# Mutations in a minibinder against the nucleoside triphosphatase YtkD

Target, YtkD from Bacillaceae: MEKFLDYNGYQVELSLGAADFQIIPKHVLVIAIYKGGWLLTRHKIRGLEFPGGKVEEGETLEEAAKRELYEETGGKASQLIRIGTYKVNQQKPFAKAIFFAEVNFLQDKGDYLETDGPQIWSGDLKSVKEDDRFSFVMKDDVVTQSLKYLCEQGFIQK

Starting design, a 90-residue minibinder: SKRLRKALFNAIQNLIMPAHNILDILPDNEDVDRLKKRLLKLIEKAKEALRKGEGKEKFDELFKEYEEIEKELKEVVKEQEEEEKRRKNQ

Backbone model:
Amino acid sequence: MEKFLDYNGYQVELSLGAADFQIIPKHVLVIAIYKGGWLLTRHKIRGLEFPGGKVEEGETLEEAAKRELYEETGGKASQLIRIGTYKVNQQKPFAKAIFFAEVNFLQDKGDYLETDGPQIWSGDLKSVKEDDRFSFVMKDDVVTQSLKYLCEQGFIQK
Amino acid sequence: SKRLRKALFNAIQNLIMPAHNILDILPDNEDVDRLKKRLLKLIEKAKEALRKGEGKEKFDELFKEYEEIEKELKEVVKEQEEEEKRRKNQ
């Protein structure tokens, strides 16, 4: 269990691995790779970020992760793994399930809804905190700690 | 000027972004979805204004539209809080 402040100054509680999932998440975050690069989406308001969104009525967390990945990038995962959960302790607390996705196919779509579609990022994600093209979602320790965990587990290289 | 236009765009984006994030956290319903769509359209108008070299007058119109959206957002949040209280009182 890790605790830190997010970009907006709210406390975050992060649990990675087979750790405690005491909260039922209603949102998903999908850390995705495609052909050796990070598979991001271009959110129309927030900027470059990993895919994600609300879980819909009747969906499992896995179903929501697949749907959001496809909707926002056209991506289809060959492997999708739940790696953790984080909770944001604002006035109305919420939690997100964190998934890792290996994507093997990108469907070109005519509409990506709230985003302008996929962006493959081949650069370092550690230096994006100073880059105004990137969403605040990419600028706190949730992504940093998740990437460290993924590297430690052997899913990605350093 | 070009610098002023970017500052005005950044200002409205900094209003739109937190408002959209609040709506993303709320349970989905017709009002939440409608307000999210209005914010997405508003940011597109701001991007177009930036692209076209529009001045302060145009951005003032966009800020006014944001204020109308903000008023409705506060009402939606209040309704959600009242609904939550009713469920707790069962």
């Amino acid at each position: 269990m890790e605790k830190f402040l997010d970009y907006n100054g709210y406390q975050v509680e992060l649990s990675l691995g087979a750790a405690d999932f005491q909260i039922i998440p209603k949102h998903v975050l999908v850390i995705a790779i495609y052909k050796g690069g990070w598979l991001l989406t271009r959110h129309k308001i927030r900027g470059l970020e990993f895919p994600g969104g609300k879980v819909e009525e009747g969906e499992t967390l896995e179903e929501a992760a697949k749907r959001e990945l496809y909707e926002e990038t056209g991506g289809k995962a060959s492997q999708l793994i739940r790696i953790g959960t984080y909770k944001v302790n604002q006035q109305k607390p919420f939690a997100k399930a964190i998934f890792f996705a290996e994507v093997n196919f990108l469907q070109d779509k005519g509409d990506y809804l709230e985003t302008d579609g996929p962006q493959i990022w081949s650069g370092d994600l550690k230096s994006v905190k100073e880059d105004d093209r990137f969403s605040f979602v990419m600028k706190d320790d949730v992504v940093t700690q998740s990437l460290k965990y993924l590297c430690e587990q052997g899913f990605i290289q350093k | 000027s070009k610098r002023l236009r970017k500052a005005l765009f950044n200002a409205i984006q900094n209003l739109i972004m937190p408002a959209h994030n609040i709506l993303d956290i709320l349970p989905d319903n017709e009002d939440v979805d409608r307000l999210k769509k209005r914010l997405l359209k508003l940011i597109e108008k701001a991007k177009e204004a930036l692209r076209k070299g529009e001045g302060k007058e145009k951005f003032d119109e966009l800020f006014k539209e944001y204020e109308e959206i903000e008023k409705e957002l506060k009402e939606v949040v209040k309704e959600q809080e009242e609904e939550e209280k009713r469920r707790k009182n069962q």

The site included a target loop in which hydrophobic Ile45 lay between positively charged Lys44 and Arg46. Binder helices 1 and 2 met this loop, while the end of helix 1 and the following turn reached the target's His27, Lys54 and Phe94. Target Lys92, Glu114 and Phe136 also touched the binder. All structures and binding outcomes were computed predictions, not measurements.

Round 1. Gln80Trp replaced a glutamine in binder helix 3 that only grazed target Lys92. Our calculations indicated that the mutation disfavored complex formation, and the starting design was kept. Trp80 packed against Lys92, but the salt bridge between that lysine and binder Glu84 disappeared. The new packing probably did not make up for the lost charge pair.

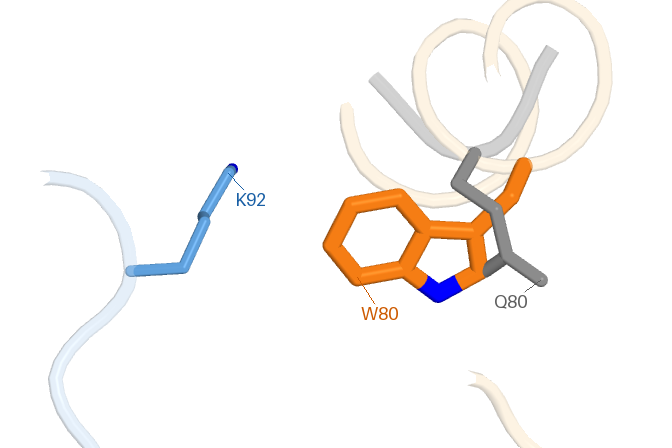
Gln80Trp beside target Lys92, with the old side chain in gray, the new one in orange and the target in blue. These views use one predicted model apiece and draw its polar contacts as dashes; the text counts only contacts that most of the models share.

Round 2. Asp28Val and Leu40Gly were made together. Asp28, in the binder loop, had formed a salt bridge with target Lys54, and Leu40, in helix 2, had rested against target Lys44, Ile45 and Glu114. The pair likely disfavored complex formation by a wide margin and was dropped. No reliable pose emerged. Losing either the charge or the leucine's nonpolar surface could have been responsible.

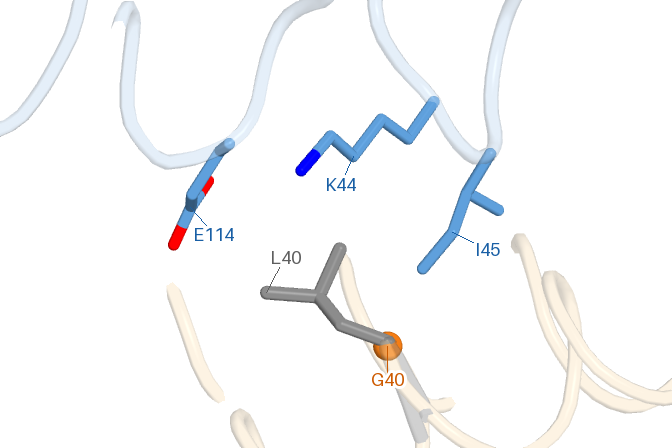
Leu40Gly laid onto the earlier design's pose, with target Lys44, Ile45 and Glu114.

Round 3. Leu23Tyr changed a helix 1 residue whose backbone hydrogen-bonded to target Lys54. The predicted effect on binding, judged against the best design so far, was a large reduction, so Leu23 stayed. The variant could not be placed with confidence. Since tyrosine can make the same backbone bond, its larger ring may have been the obstacle.

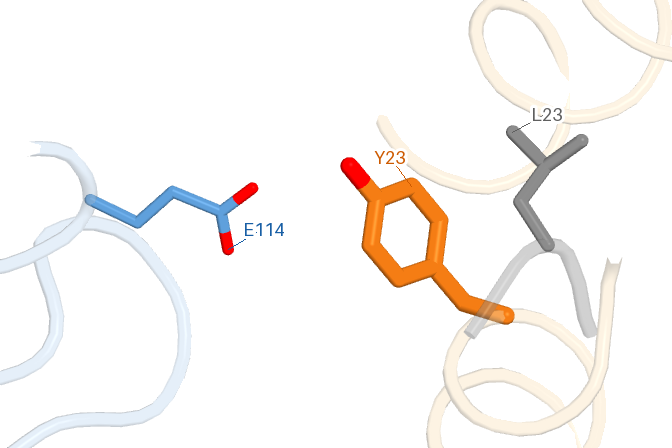
Leu23Tyr with target Glu114.

Round 4. His20Phe altered a helix 1 residue that lay against target Ile45. According to the structural model, the mutation increased binding, and it was carried forward. Phe20 kept the Ile45 contact and also reached target His43 and Glu114. A slightly larger, nonpolar ring probably covered this patch better than the polar imidazole had.

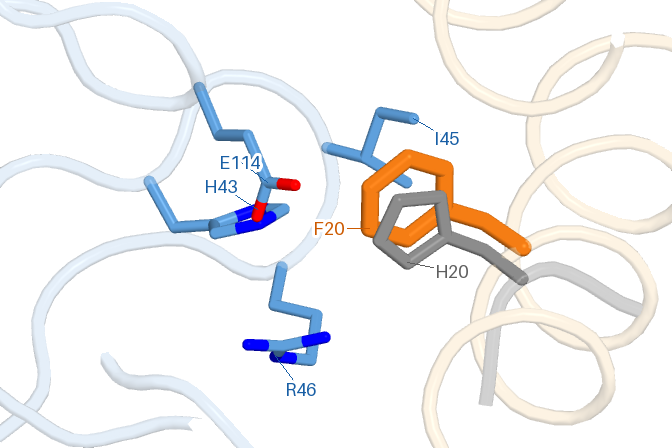
His20Phe with target His43, Ile45, Arg46 and Glu114.

Round 5. Leu23Arg returned to the helix 1 position whose backbone bonded to target Lys54. With this mutation, the binder's predicted hold on the target loosened greatly, and leucine was retained. The model gave no dependable arrangement of the complex. Taken with the tyrosine result, this suggested that the position had little tolerance for larger, more polar side chains.

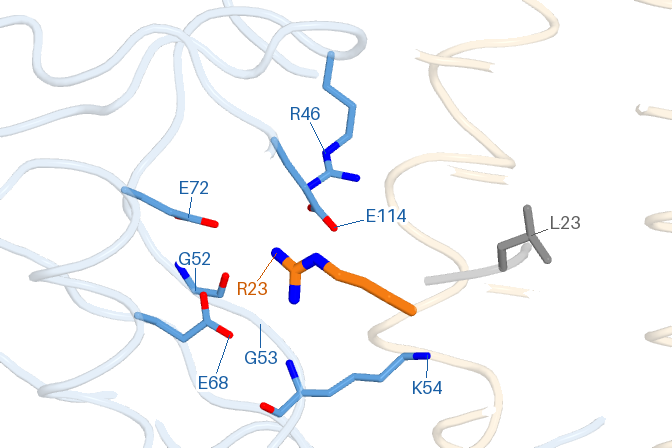
Leu23Arg laid onto the earlier design's pose, with target residues including Arg46, Lys54 and Glu114.

Round 6. Phe20Asp was combined with Lys47Glu. Phe20 had covered target His43, Ile45 and Glu114, while Lys47, in binder helix 2, had hydrogen-bonded to the backbone of target Lys44. Our calculations indicated that the pair strongly disfavored complex formation, and neither mutation was kept. The pose was uncertain. Asp20 would put a negative charge near Glu114, and Glu47 could not donate lysine's hydrogen bond, so either might have contributed.

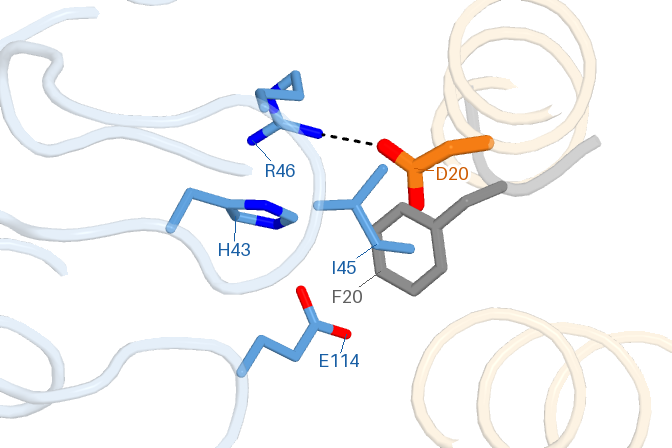
Phe20Asp with target His43, Ile45, Arg46 and Glu114.

Round 7. Leu39Arg replaced a helix 2 residue in marginal contact with target Ile45. The mutation likely made complex formation much less favorable and was discarded. No trustworthy pose was found, and the slight original contact did not explain the size of the loss. A long, positive side chain may have disturbed the binder's helix packing or been repelled by the basic target loop.

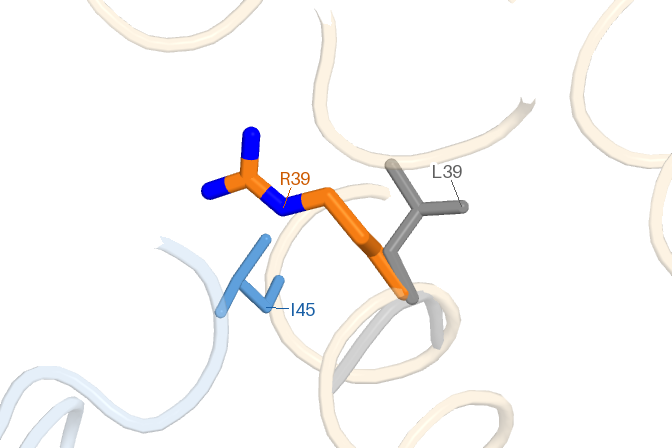
Leu39Arg laid onto the earlier design's pose, with target Ile45.

Round 8. Asp28Pro in the binder loop was paired with Val32Ile in helix 2. Asp28 had packed against target Lys54 and formed a salt bridge with it, whereas Val32 had only brushed it. The computed effect on binding was about neutral, leaving the best design so far in place. Pro28 hardly reached Lys54, and Ile32 made no lasting target contact. The salt bridge therefore appeared dispensable, at least in this combination.

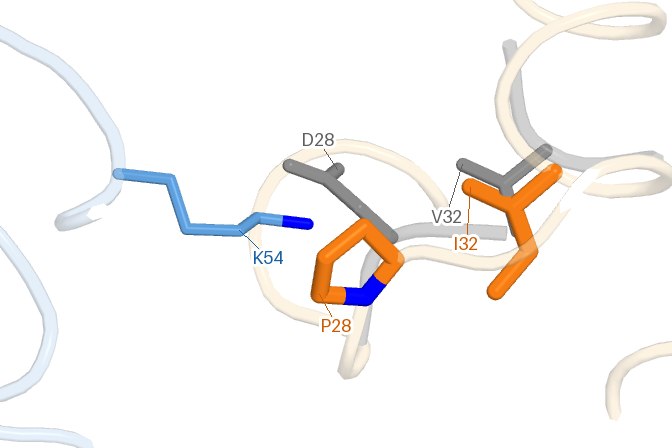
Asp28Pro and Val32Ile with target Lys54.

Round 9. Leu40Lys changed the helix 2 leucine that sat against target Lys44, Ile45 and Glu114. According to the structural model, binding decreased sharply, so Leu40 remained. The binder's placement was unresolved. Although lysine could in principle pair with Glu114, it would also bring charge beside Ile45 and Lys44. A need for nonpolar bulk here would fit both this result and round 2.

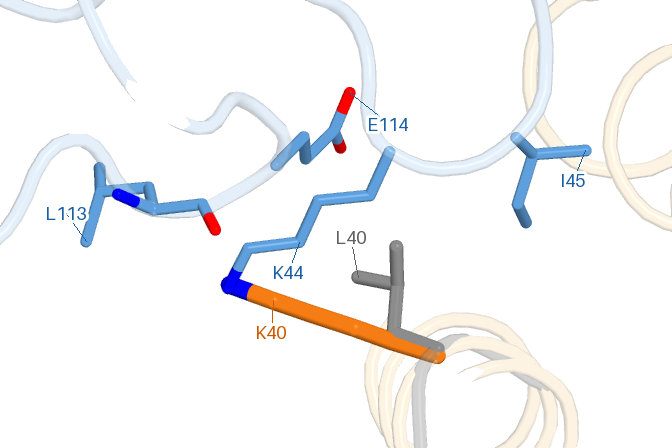
Leu40Lys laid onto the earlier design's pose, with target Lys44, Ile45, Leu113 and Glu114.

Round 10. Met17Trp replaced a helix 1 methionine that contacted target Ile45 and Arg46. With tryptophan, the modeled hold on the target became far looser, and the mutation was set aside. There was no reliable complex to inspect, but a rigid double ring may not have fitted the space occupied by flexible methionine.

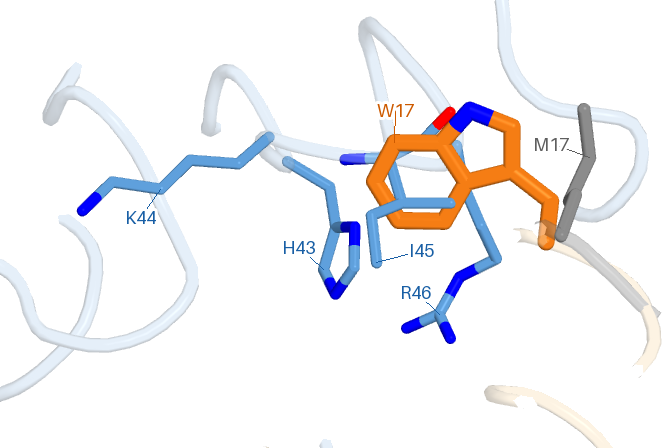
Met17Trp laid onto the earlier design's pose, with target His43, Lys44, Ile45 and Arg46.

Round 11. Met17Val came with Pro27Glu. Met17 had lain against target Ile45 and Arg46, and Pro27, in the binder loop, had skimmed target Lys54. Our calculations indicated that the pair favored complex formation, and both were carried forward. Val17 packed against target Ile45 and Phe136, while Glu27 had no persistent target contact. Binder Ile25 gained a contact with target Lys92, and binder Glu44 no longer sat near the like-charged target Asp116. The binder may have settled into a better fit, although neither mutation could be credited alone.

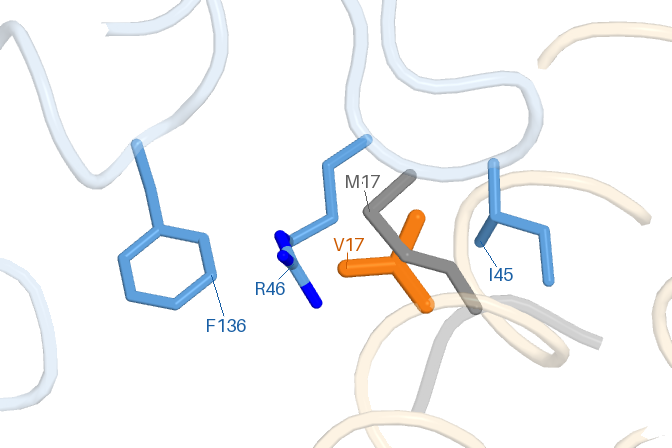
Met17Val with target Ile45, Arg46 and Phe136.

Round 12. Ile25Trp altered the end of helix 1, where isoleucine touched target Lys92 and Phe94. The mutation likely disfavored complex formation and was not kept. Trp25 retained only the Phe94 contact, and binder Asp28 stopped packing against target Lys54. The bulky ring may have displaced the adjoining binder loop.

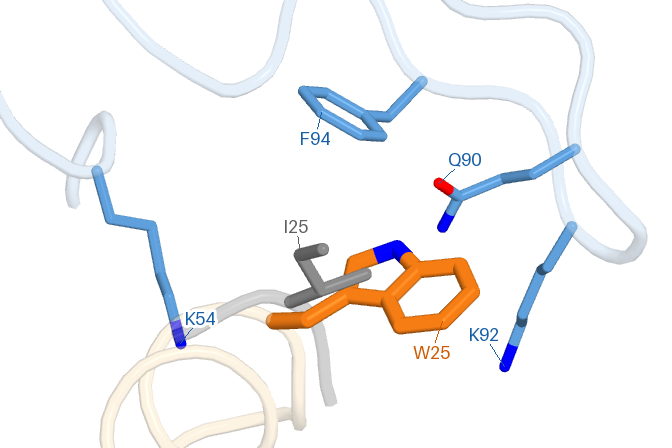
Ile25Trp with target Lys54, Gln90, Lys92 and Phe94.

Round 13. Ile16Leu exchanged a helix 1 residue packed against target Ile45 for its isomer. Judged against the best design so far, the predicted effect on binding was an improvement, and Leu16 was adopted. Leucine itself scarcely met Ile45, but binder Ile43 gained a contact with target Lys44. The benefit may have been indirect, arising from adjusted packing between helices or leucine's greater preference for helical structure.

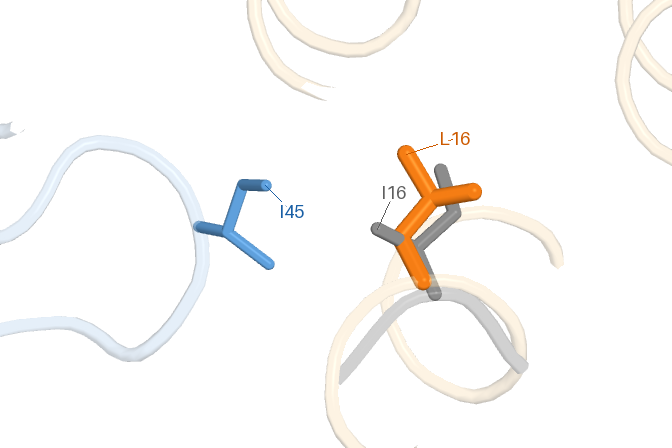
Ile16Leu with target Ile45.

Round 14. Asp24His replaced a helix 1 aspartate that formed a salt bridge with target Arg46, hydrogen-bonded through its backbone to target His27 and Lys54, and lay near the like-charged target Glu114. According to the structural model, binding fell steeply, so Asp24 stayed. His24 packed against Lys54 and kept that backbone bond, but the links to Arg46 and His27 were gone, as was the contact of binder Leu40 with Glu114. Aspartate's pairing with Arg46 probably outweighed any repulsion from Glu114.

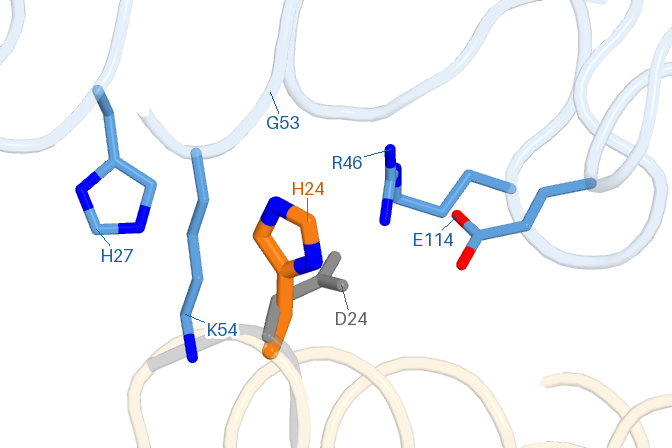
Asp24His with target His27, Arg46, Gly53, Lys54 and Glu114.

Round 15. Val17Trp and Ile25Leu were introduced together in helix 1. Val17 had contacted target Ile45, Arg46 and Phe136, and Ile25 had contacted target Lys92 and Phe94. With these mutations, the binder's expected hold weakened greatly, and both were dropped. The model did not settle on a pose. Round 10 made Trp17 the likelier cause, but the separate effect of Leu25 remained unknown.

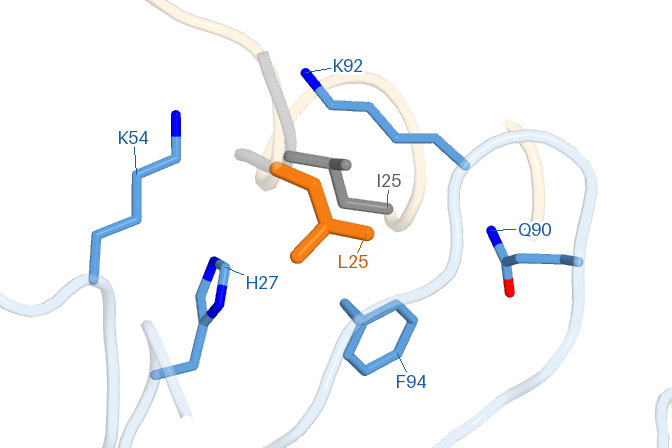
Ile25Leu with target His27, Lys54, Gln90, Lys92 and Phe94.

Round 16. Leu39Gln changed the helix 2 leucine at the fringe of target Ile45. Our calculations indicated that the mutation was roughly neutral toward complex formation, and it was not carried forward. Gln39 touched Ile45 just as lightly. Because a neutral polar residue was tolerated, the loss with arginine probably reflected its charge or length more than the removal of leucine.

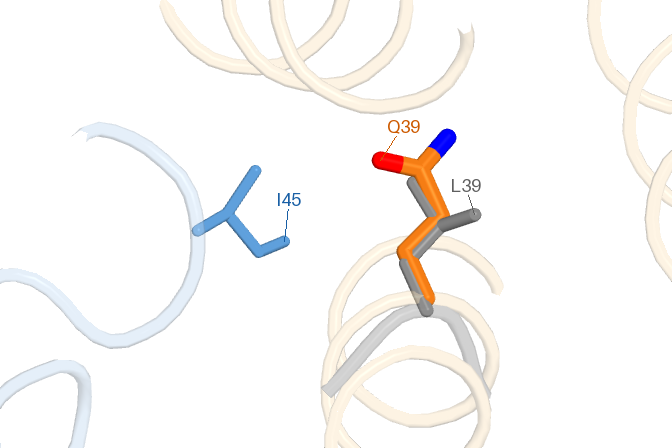
Leu39Gln with target Ile45.

The best design overall came from round 13 and carried Ile16Leu, Met17Val, His20Phe and Pro27Glu. It ranked far above the starting design in predicted binding, and its interface was modeled with confidence.

Final design: SKRLRKALFNAIQNLLVPAFNILDILEDNEDVDRLKKRLLKLIEKAKEALRKGEGKEKFDELFKEYEEIEKELKEVVKEQEEEEKRRKNQ

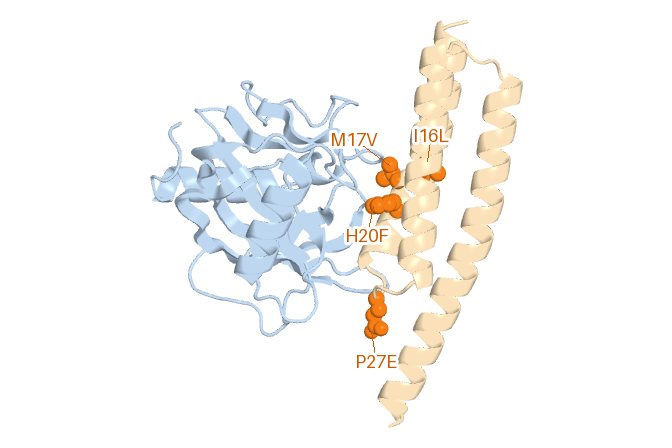
The final complex, with the target in pale blue, the binder in pale orange and side chains that differ from the start as orange spheres.

The predictions favored a close-fitting nonpolar surface around target Ile45, supplied by binder Val17, Phe20, Leu40 and Ile43. On the binder, they preferred phenylalanine to histidine at position 20, leucine at 16, 23 and 40, and isoleucine to tryptophan at 25. Compact valine suited position 17, although it was introduced only alongside Glu27.

Polar contacts surrounded this patch. The best supported was the salt bridge from binder Asp24 to target Arg46, whereas that from binder Asp28 to target Lys54 appeared replaceable. Binder Gln13 and Lys47 hydrogen-bonded to the target loop's backbone, and binder Lys36, Lys47 and Glu84 paired with target Glu114, Asp116 and Lys92, respectively, though none of these binder residues was mutated alone. The predictions argued against tryptophan at binder positions 17, 25 and 80, tyrosine or arginine at 23, positive charge at 39 or 40, and giving up the negative charge at 24.